# Reading an antibody interface with prostaglandin E synthase 2

The target was the glutaredoxin domain of human prostaglandin E synthase 2, and the binder was an antibody Fv.

Target sequence: SAAQLSLSSRLQLTLYQYKTCPFCSKVRAFLDFHALPYQVVEVNPVRRAEIKFSSYRKVPILVAQEGESSQQLNDSSVIISALKTYLVSGQPLEEIITYYPAMK

Starting heavy and light chains: VH: QVQLVQSGAEVKKPGSSVKVSCKASGGKFSTHTISWVRQAPGQGLEYLGEVYSLDGDTNYNKKFKGRVTITADKSTSTAYMELSSLRSEDTAVYYCARSNDFVREFGITLKYWGQGTMVTVSS VL: DVVMTQSPLSLPVTLGQPASISCRSSQSLLNSFGNILLNWFQQRPGQSPRRLIYKASDRSSGVPDRFSGSGSGTDFTLKISRVEAEDVGVYYCMQSLKSPYTFGQGTKLEIK

Here is the predicted structure of the unmutated complex.
């Protein structure tokens, strides 16, 4: 819809992944299905320097910028759930992330 | 409500060192990048470097390589900048600043600034 | 190092009139994610710098809409549509694409 297209255009998404990881594939499939644009960062599985900013040491990690807010979403199920809530509700992602304490 | 509170003004002799503190409150310090910027009297802004508070990783302006050390203490939510071998040209106000989040691909943006710390180097 | 060049360095403006400040970088500030890593700061007399604009055109929260940023590639502009007395100060652009991050020389805005 026009409302969902407006919401999707507000997000700048970066997915940190291994291309062969099934959980990362699940996230990519979700993003592709909803036509959410995203950039991919392939993580070196030995050095993992690309995720050095993160205390969460697994992939997928999705970093989302909405306005001044930048949020890190960890775990494929949490990523998908939070983004689905965003697309349905139109609430700022910054607020939605507060519903997910498991991201610690 | 992120706040950055810096230590007080310092007067130093040439050849000595200064260590300025920057205490962060109102956010998750361990997930932030703390940058240091200085401003000599009547002059512009000059970037010194930053620390990533999560792992203590640093990047320094090569102009200050060997003289600047930037550290972070997660237990006290405090970052430090130490400048050694002080010269009169190092007289400046030193600012700490925090960017929005630790995400490197969105860049250092210096969203929040401390009040500044005047460091005067004179004999 | 990426060189940031501002013009003018001194900008006397009549109250209520528009002001425009130019910033040019020695190389493109576009990163591989499609972000333009150019920021604008205002420093009022005796105060710490305040971020006005990030990503070349995105206005910081609490910054009046009379401030706008534009530009791409190497040429960037900060505009103030109607200058007010509280706008007096020095304005800096800063690139954050390549370390060491660098500022322009500053533009001193004064009411004439």
């Amino acid at each position: 819809s026009a409302a969902q297209l407006s919401l999707s255009s507000r997000l700048q998404l970066t997915l940190y992944q291994y291309k062969t990881c099934p959980f990362c594939s699940k996230v990519r499939a979700f993003l592709d299905f909803h036509a959410l644009p995203y950039q991919v960062v392939e993580v070196n599985p030995v050095r993992r320097a690309e995720i050095k900013f993160s205390s969460y040491r697994k992939v997928p990690i999705l970093v989302a910028q909405e306005g001044e807010s930048s949020q890190q979403l960890n775990d494929s199920s949490v990523i998908i759930s939070a983004l689905k809530t965003y697309l349905v509700s139109g609430q700022p992602l910054e607020e939605i992330i507060t519903y997910y304490p498991a991201m610690k | 409500q992120v706040q950055l509170v810096q230590s007080g003004a310092e007067v130093k002799k040439p050849g000595s060192s200064v260590k300025v503190s920057c205490k962060a409150s109102g956010g998750k310090f361990s997930t932030h990048t703390i940058s240091w910027v200085r401003q000599a009297p009547g002059q512009g802004l000059e970037y010194l470097g930053e620390v990533y508070s999560l792992d203590g990783d640093t990047n320094y302006n090569k102009k200050f390589k060997g003289r600047v050390t930037i550290t972070a203490d997660k237990s006290t939510s405090t970052a430090y900048m130490e400048l050694s071998s002080l010269r009169s040209e190092d007289t400046a106000v030193y600012y700490c600043a925090r960017s929005n989040d630790f995400v490197r691909e969105f860049g250092i943006t210096l969203k929040y600034w401390g009040q500044g710390t005047m460091v005067t180097v004179s004999s | 190092d990426v060189v940031m060049t501002q013009s003018p360095l001194s900008l006397p403006v009549t109250l209520g009139q528009p002001a425009s400040i130019s910033c040019r970088s020695s190389q493109s500030l576009l990163n591989s994610f499609g972000n333009i890593l150019l920021n604008w700061f205002q420093q009022r007399p005796g105060q710490s710098p305040r971020r006005l604009i990030y990503k070349a055109s995105d206005r910081s929260s609490g910054v009046p809409d009379r401030f706008s940023g534009s530009g791409s590639g190497t040429d960037f502009t900060l505009k103030i549509s109607r200058v007010e007395a509280e706008d007096v100060g020095v304005y800096y652009c800063m690139q954050s694409l390549k370390s060491p991050y660098t500022f322009g020389q500053g533009t001193k805005l004064e009411i004439k």

The site combined target strands, including T14, Q39, V63, Q65 and S70, with loop residues such as K52, F53 and E68. Numbering runs sequentially along each chain and follows no antibody scheme.

All structures and binding outcomes here were predicted by computer, and none was measured. Each variant was built from and compared with the best design so far, called the reference.

## The heavy and light loops around the site

The first variant swapped D to T at position 57 of the heavy chain, in CDR-H2, and was predicted to weaken binding. Threonine removed a negative charge and added a branch near the backbone. Neither the starting design nor this variant could be placed reliably on the target, so no contact explained the loss.

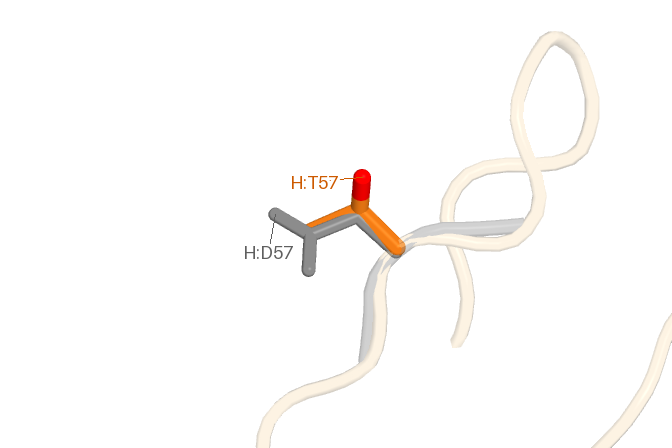
Heavy D to T at position 57, with the old binder laid onto the new pose, the old side chain gray and the new one orange; target residues, blue in other close-ups, are too distant to be drawn. In every panel, a dashed line is a polar contact in that particular model; a bond that most other predictions lack is treated as absent in the text.

In CDR-H3, swapping E to Y at heavy position 105 was expected to reduce affinity. A flexible acid gave way to a bulky aromatic ring, but with both poses uncertain, the cause remained open.

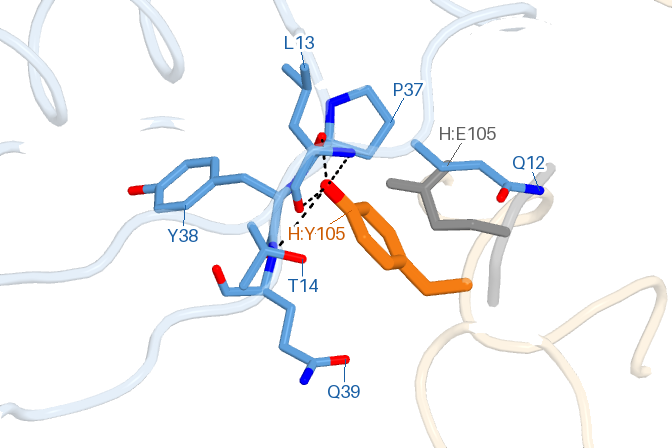
Heavy E to Y at position 105, with the old binder laid onto the new pose, near target Q12, T14, Y38 and Q39.

Swapping K to R at heavy position 111 left predicted binding about the same. Unlike the start, this variant had a readable pose, in which the CDR-H3 arginine lay against target E68 and formed a salt bridge with it. The charges suited each other, yet brought no clear gain, and the start remained the reference.

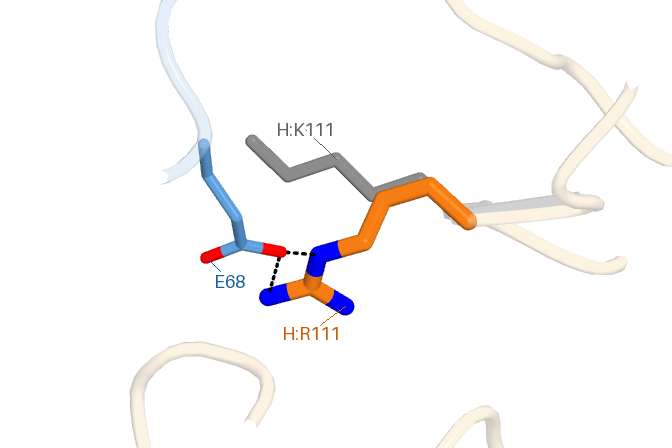
Heavy K to R at position 111, with target E68.

The modelled interaction got weaker with F to K at position 33 of the light chain. This CDR-L1 swap traded a flat, hydrophobic ring for a charged side chain that is costly to bury. That cost may have mattered, though neither structure was certain enough to show it.

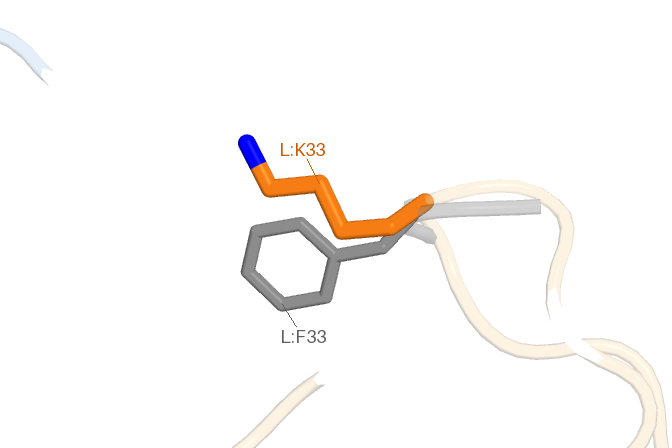
Light F to K at position 33, with the old binder laid onto the new pose and no target residue near enough to draw.

Back in CDR-H2, L to A at heavy position 54 was expected to hurt. No dependable contacts were available before or after. Alanine keeps only a methyl group, so lost hydrophobic surface was a plausible explanation.

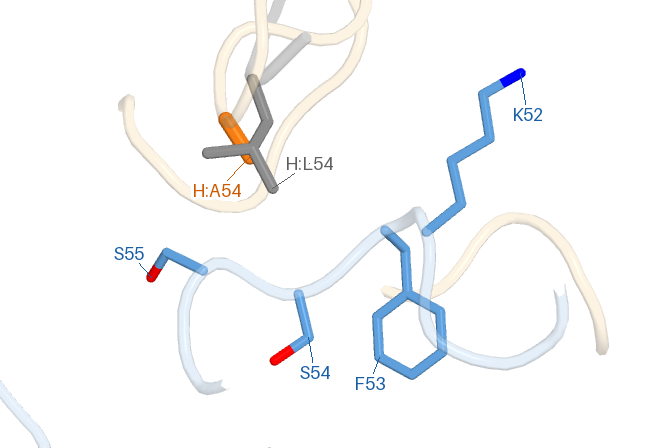
Heavy L to A at position 54, with target K52, F53, S54 and S55.

A swap of N to T at light position 35, in CDR-L1, was predicted to weaken binding. Both residues are small and polar, although they differ in shape and hydrogen bonding. The unresolved poses could not say which difference counted.

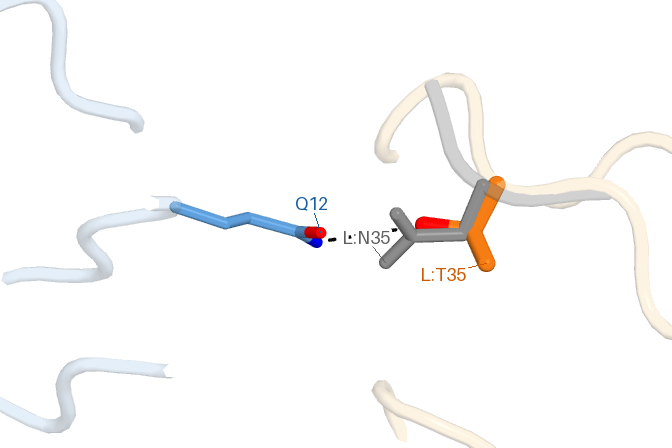
Light N to T at position 35, with target Q12.

The next variant combined D to M at heavy position 101, F to S at heavy position 106 and K to H at light position 55, and expected affinity hardly moved. CDR-H3 gained a hydrophobic side chain in one place and lost one in another, while CDR-L2 gave up a firm positive charge. With no trustworthy pose, harmless swaps could not be told from opposing effects.

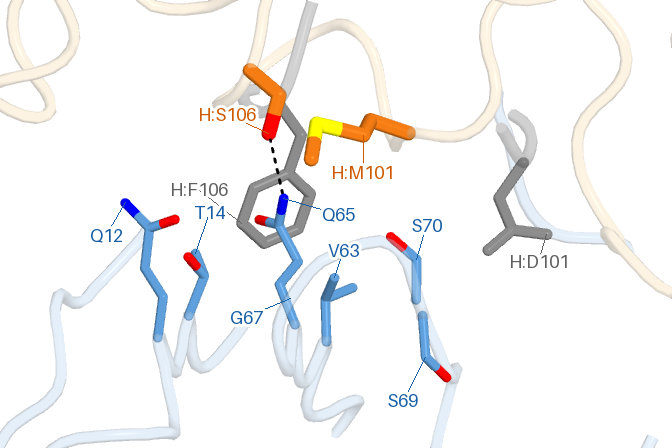
Heavy F to S at position 106 and D to M at position 101, near target T14, V63, Q65 and S70.

Changing D to E at heavy position 55 made the modelled interaction weaker. The charge was preserved, which suggested that side-chain length or CDR-H2 shape mattered, although neither pose was secure. The starting design was still the reference.

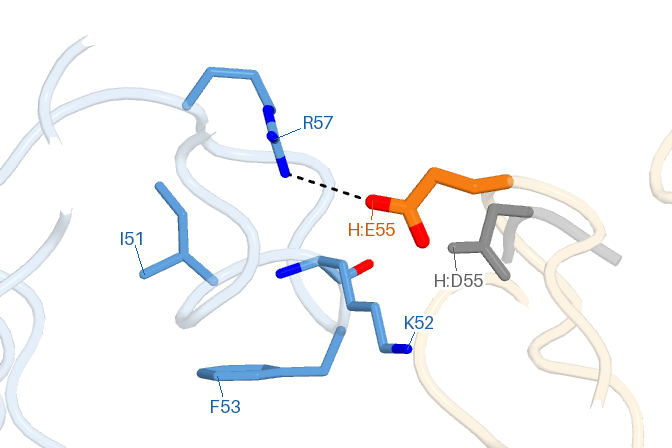
Heavy D to E at position 55, with target I51, K52, F53 and R57.

## CDR-H3 and the target loop around E68

Swapping N to K at heavy position 100 was expected to enhance affinity slightly. Where the reference had no settled placement, the lysine rested against target S70 and donated a hydrogen bond to its backbone. Its longer reach may have helped seat CDR-H3, and a positive charge was reasonable near acidic target E68. This variant became the reference.

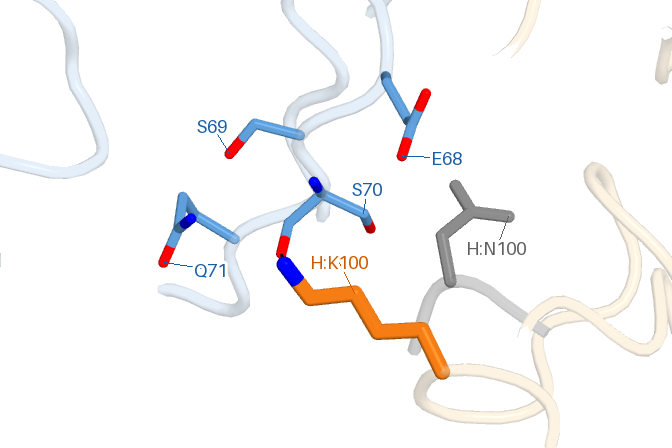
Heavy N to K at position 100, with target E68, S69, S70 and Q71.

Three heavy swaps together, T to N at position 31, D to N at position 101 and K to R at position 111, left the modelled interaction essentially unchanged. Heavy position 31 had no lasting contact in either form, while heavy N101 brushed target F53 where the aspartate had held no partner. Heavy R111 kept the lysine's packing and salt bridge with target E68 and added a hydrogen bond to its backbone.

Elsewhere, heavy D55 gained a salt bridge to target K52 and heavy R104 met target E50, but light Y54 lost its hydrogen bond to the backbone of target G67. Added contacts did not amount to a better prediction, and the reference stayed.

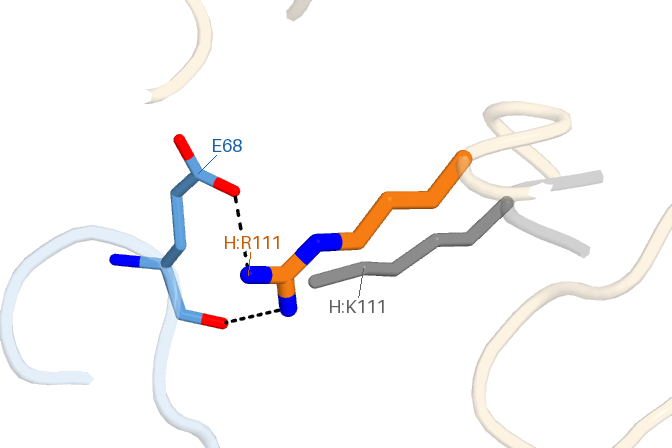
Heavy K to R at position 111, beside target E68.

On its own, D to N at heavy position 101 made no appreciable difference to predicted binding. Neither residue touched the target consistently. New interactions, including heavy D55 with target K52 and heavy K100 with the backbone of target E68, came alongside lost hydrogen bonds from light Y54 and light K55. These shifts may have balanced, and the swap was not kept.

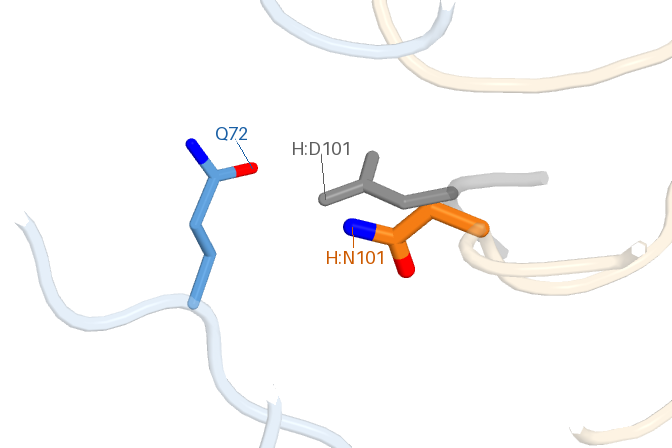
Heavy D to N at position 101, with target Q72.

Combining T to N at position 31, T to D at position 109 and K to R at position 111, all heavy, was predicted to strengthen binding. Heavy N31 now grazed target F53, heavy position 109 still had no persistent partner, and heavy R111 retained the salt bridge to target E68 without the lysine's packing. Heavy K100 came to rest on target E68 and heavy D55 paired with target K52, while heavy E105 left target T14.

Heavy D109 was the only ingredient not tried before, and it might have influenced the shape of CDR-H3. It was never tested alone, however, so the credit belonged to the set. All three swaps entered the reference.

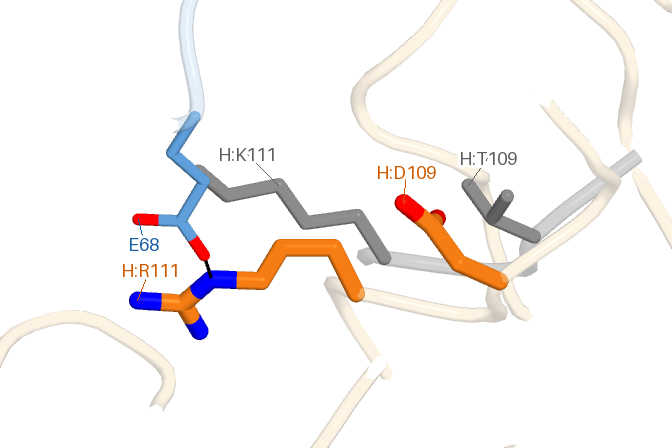
Heavy K to R at position 111 and T to D at position 109, with target E68.

## The heavy loops between target K52 and S70

A variant carrying Y to F at heavy position 52, D to Q at heavy position 55 and D to N at light position 58 was expected to reduce affinity. Heavy position 52 and light position 58 had no regular target contact before or after. Heavy Q55 still leaned on target K52, but a hydrogen bond to the backbone replaced the aspartate's salt bridge.

Heavy L54 also lost its packing on target F53, as did heavy K100 on target E68. New contacts from heavy E105 to target T14 and V63 apparently did not compensate. No single swap could be blamed, and none was retained.

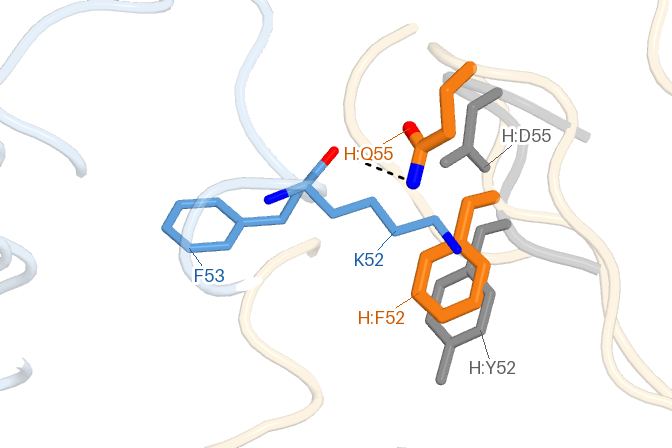
Heavy D to Q at position 55 and Y to F at position 52, with target K52 and F53.

With the heavy swaps D to V at position 55, D to Y at position 57 and F to M at position 102, the modelled interaction got far weaker. In the reference, both aspartates formed salt bridges with target K52, and heavy F102 nestled against target F53, S70 and Q72. The variant could no longer be positioned reliably. Removing the acids and the ring together probably undermined both charge pairing and packing, in unknown proportions.

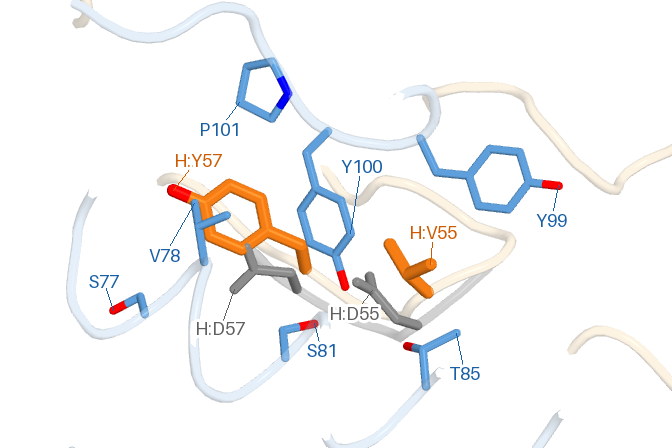
Heavy D to Y at position 57 and D to V at position 55, with the old binder laid onto the new pose, near target S77, V78, S81, Y99 and Y100.

Tried on the current reference, D to N at heavy position 101 again left expected affinity about level. Here the aspartate hydrogen-bonded to target Q65 and S70, and asparagine kept only the latter bond. Heavy K100 gained a salt bridge to target E68 as heavy D55 lost its bridge to target K52. A charge at heavy position 101 seemed dispensable, but the reference kept its aspartate.

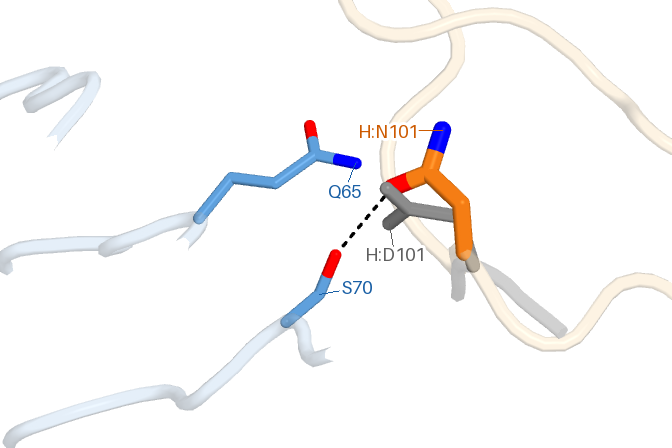
Heavy D to N at position 101, with target Q65 and S70.

Swapping L to S at heavy position 54 was predicted to weaken binding greatly. Leucine had covered target F53 and S54, whereas the serine variant had no dependable pose. Together with the earlier alanine result, this suggested a need for a hydrophobic side chain large enough to reach the target loop. Leucine stayed.

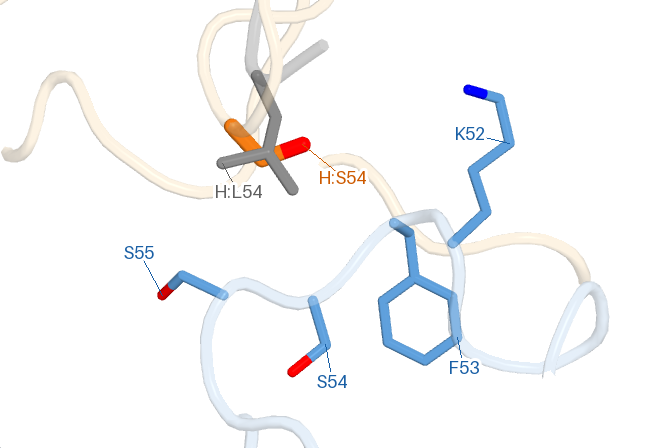
Heavy L to S at position 54, with target K52, F53, S54 and S55.

A swap of K to D at heavy position 100 probably made the modelled interaction weaker. Lysine had lain against target E68, but aspartate found no stable partner. Heavy D55 also lost its salt bridge to target K52, while heavy E105 gained packing on target T14 and Y16. A short acid seemed a poor match for the target glutamate, and the lysine was retained.

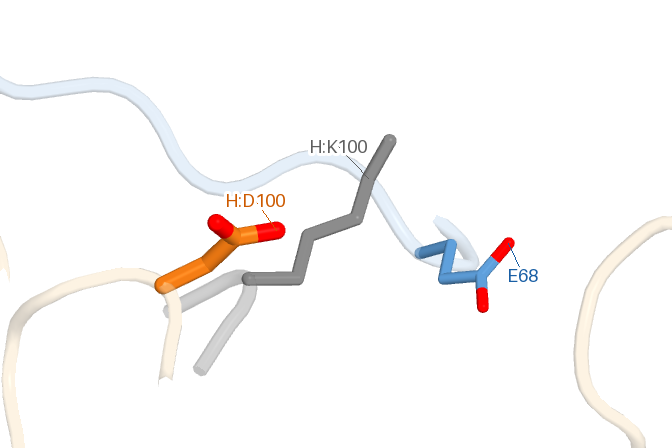
Heavy K to D at position 100, with target E68.

## CDR-H1 and the edges of the site

Changing T to I at heavy position 33, in CDR-H1, was expected to enhance affinity greatly. Neither residue made sustained contact with the target, so direct contacts did not explain the gain. Isoleucine keeps threonine's branching but replaces its hydroxyl with a larger, nonpolar group, which may have improved packing among the antibody's own loops. The variant became the reference.

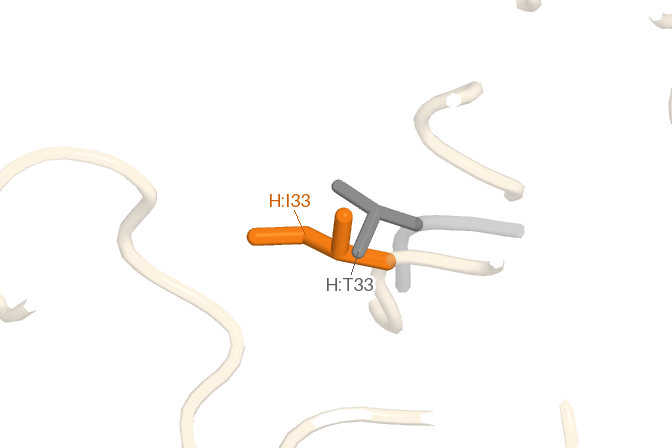
Heavy T to I at position 33, with no target residue close enough to be drawn.

Together, N to D at heavy position 31, K to D at heavy position 100 and D to N at light position 58 were expected to hurt. Heavy position 31 went from skimming target F53 to packing and forming a salt bridge with target K104. Heavy D100 still touched target E68, but now brought two negative charges together. Light position 58 remained without a steady partner.

Heavy L54 lost its packing on target F53 and S54, although heavy Y52, heavy F102 and light S32 gained contacts. Repulsion at heavy position 100 would fit the earlier aspartate variant, but this combination did not isolate it. The reference was unchanged.

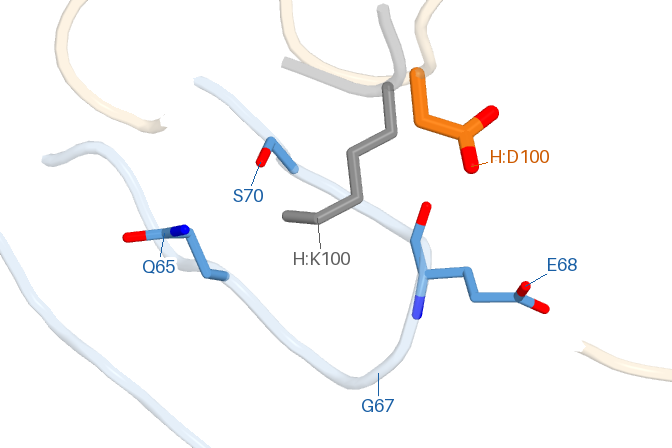
Heavy K to D at position 100, with target Q65, G67, E68 and S70.

## The whole interface

The best design overall carried five heavy swaps: T to N at position 31, T to I at position 33, N to K at position 100, T to D at position 109 and K to R at position 111. It was predicted to bind far more strongly than the start, with moderate confidence in the modelled interface.

Final heavy and light chains: VH: QVQLVQSGAEVKKPGSSVKVSCKASGGKFSNHIISWVRQAPGQGLEYLGEVYSLDGDTNYNKKFKGRVTITADKSTSTAYMELSSLRSEDTAVYYCARSKDFVREFGIDLRYWGQGTMVTVSS VL: DVVMTQSPLSLPVTLGQPASISCRSSQSLLNSFGNILLNWFQQRPGQSPRRLIYKASDRSSGVPDRFSGSGSGTDFTLKISRVEAEDVGVYYCMQSLKSPYTFGQGTKLEIK

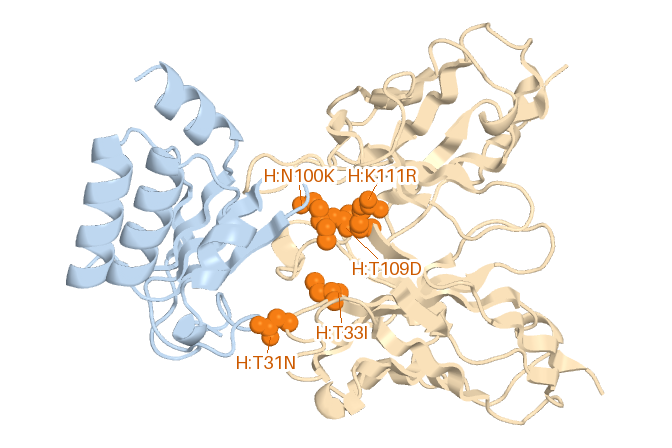
The whole final complex, with the target pale blue, the binder pale orange and the side chains that differ from the start as orange spheres.

Around target K52 and F53, the predictions favored hydrophobic bulk bordered by acid. Heavy Y52, L54, F102 and V103 gathered on target F53, while heavy D57 paired with target K52. Aspartate was also preferred at heavy position 55, although its salt bridge came and went and was absent from the final interface.

Across the strands, the favored design used aromatic rings with polar groups alongside. Heavy F106 lay on target T14, V63 and Q65, and light F33 on target T14, Q39 and V41. Heavy D101 hydrogen-bonded to target Q65 and S70, with asparagine tolerated in its place, and light K55 bonded to target Q12.

At target E68, the predictions favored long, positive side chains: heavy K100, arginine or lysine at heavy position 111, and light framework R51, supported by light Y54 and the backbone of light S61. They also strongly favored isoleucine over threonine at heavy position 33, despite its lack of a target partner.

The predictions argued against shrinking heavy L54, putting lysine in place of light F33, replacing the CDR-H2 aspartates and, probably, placing an acid at heavy position 100. Tyrosine at heavy position 105 and threonine at light position 35 were also disfavored, for reasons the structures did not reveal.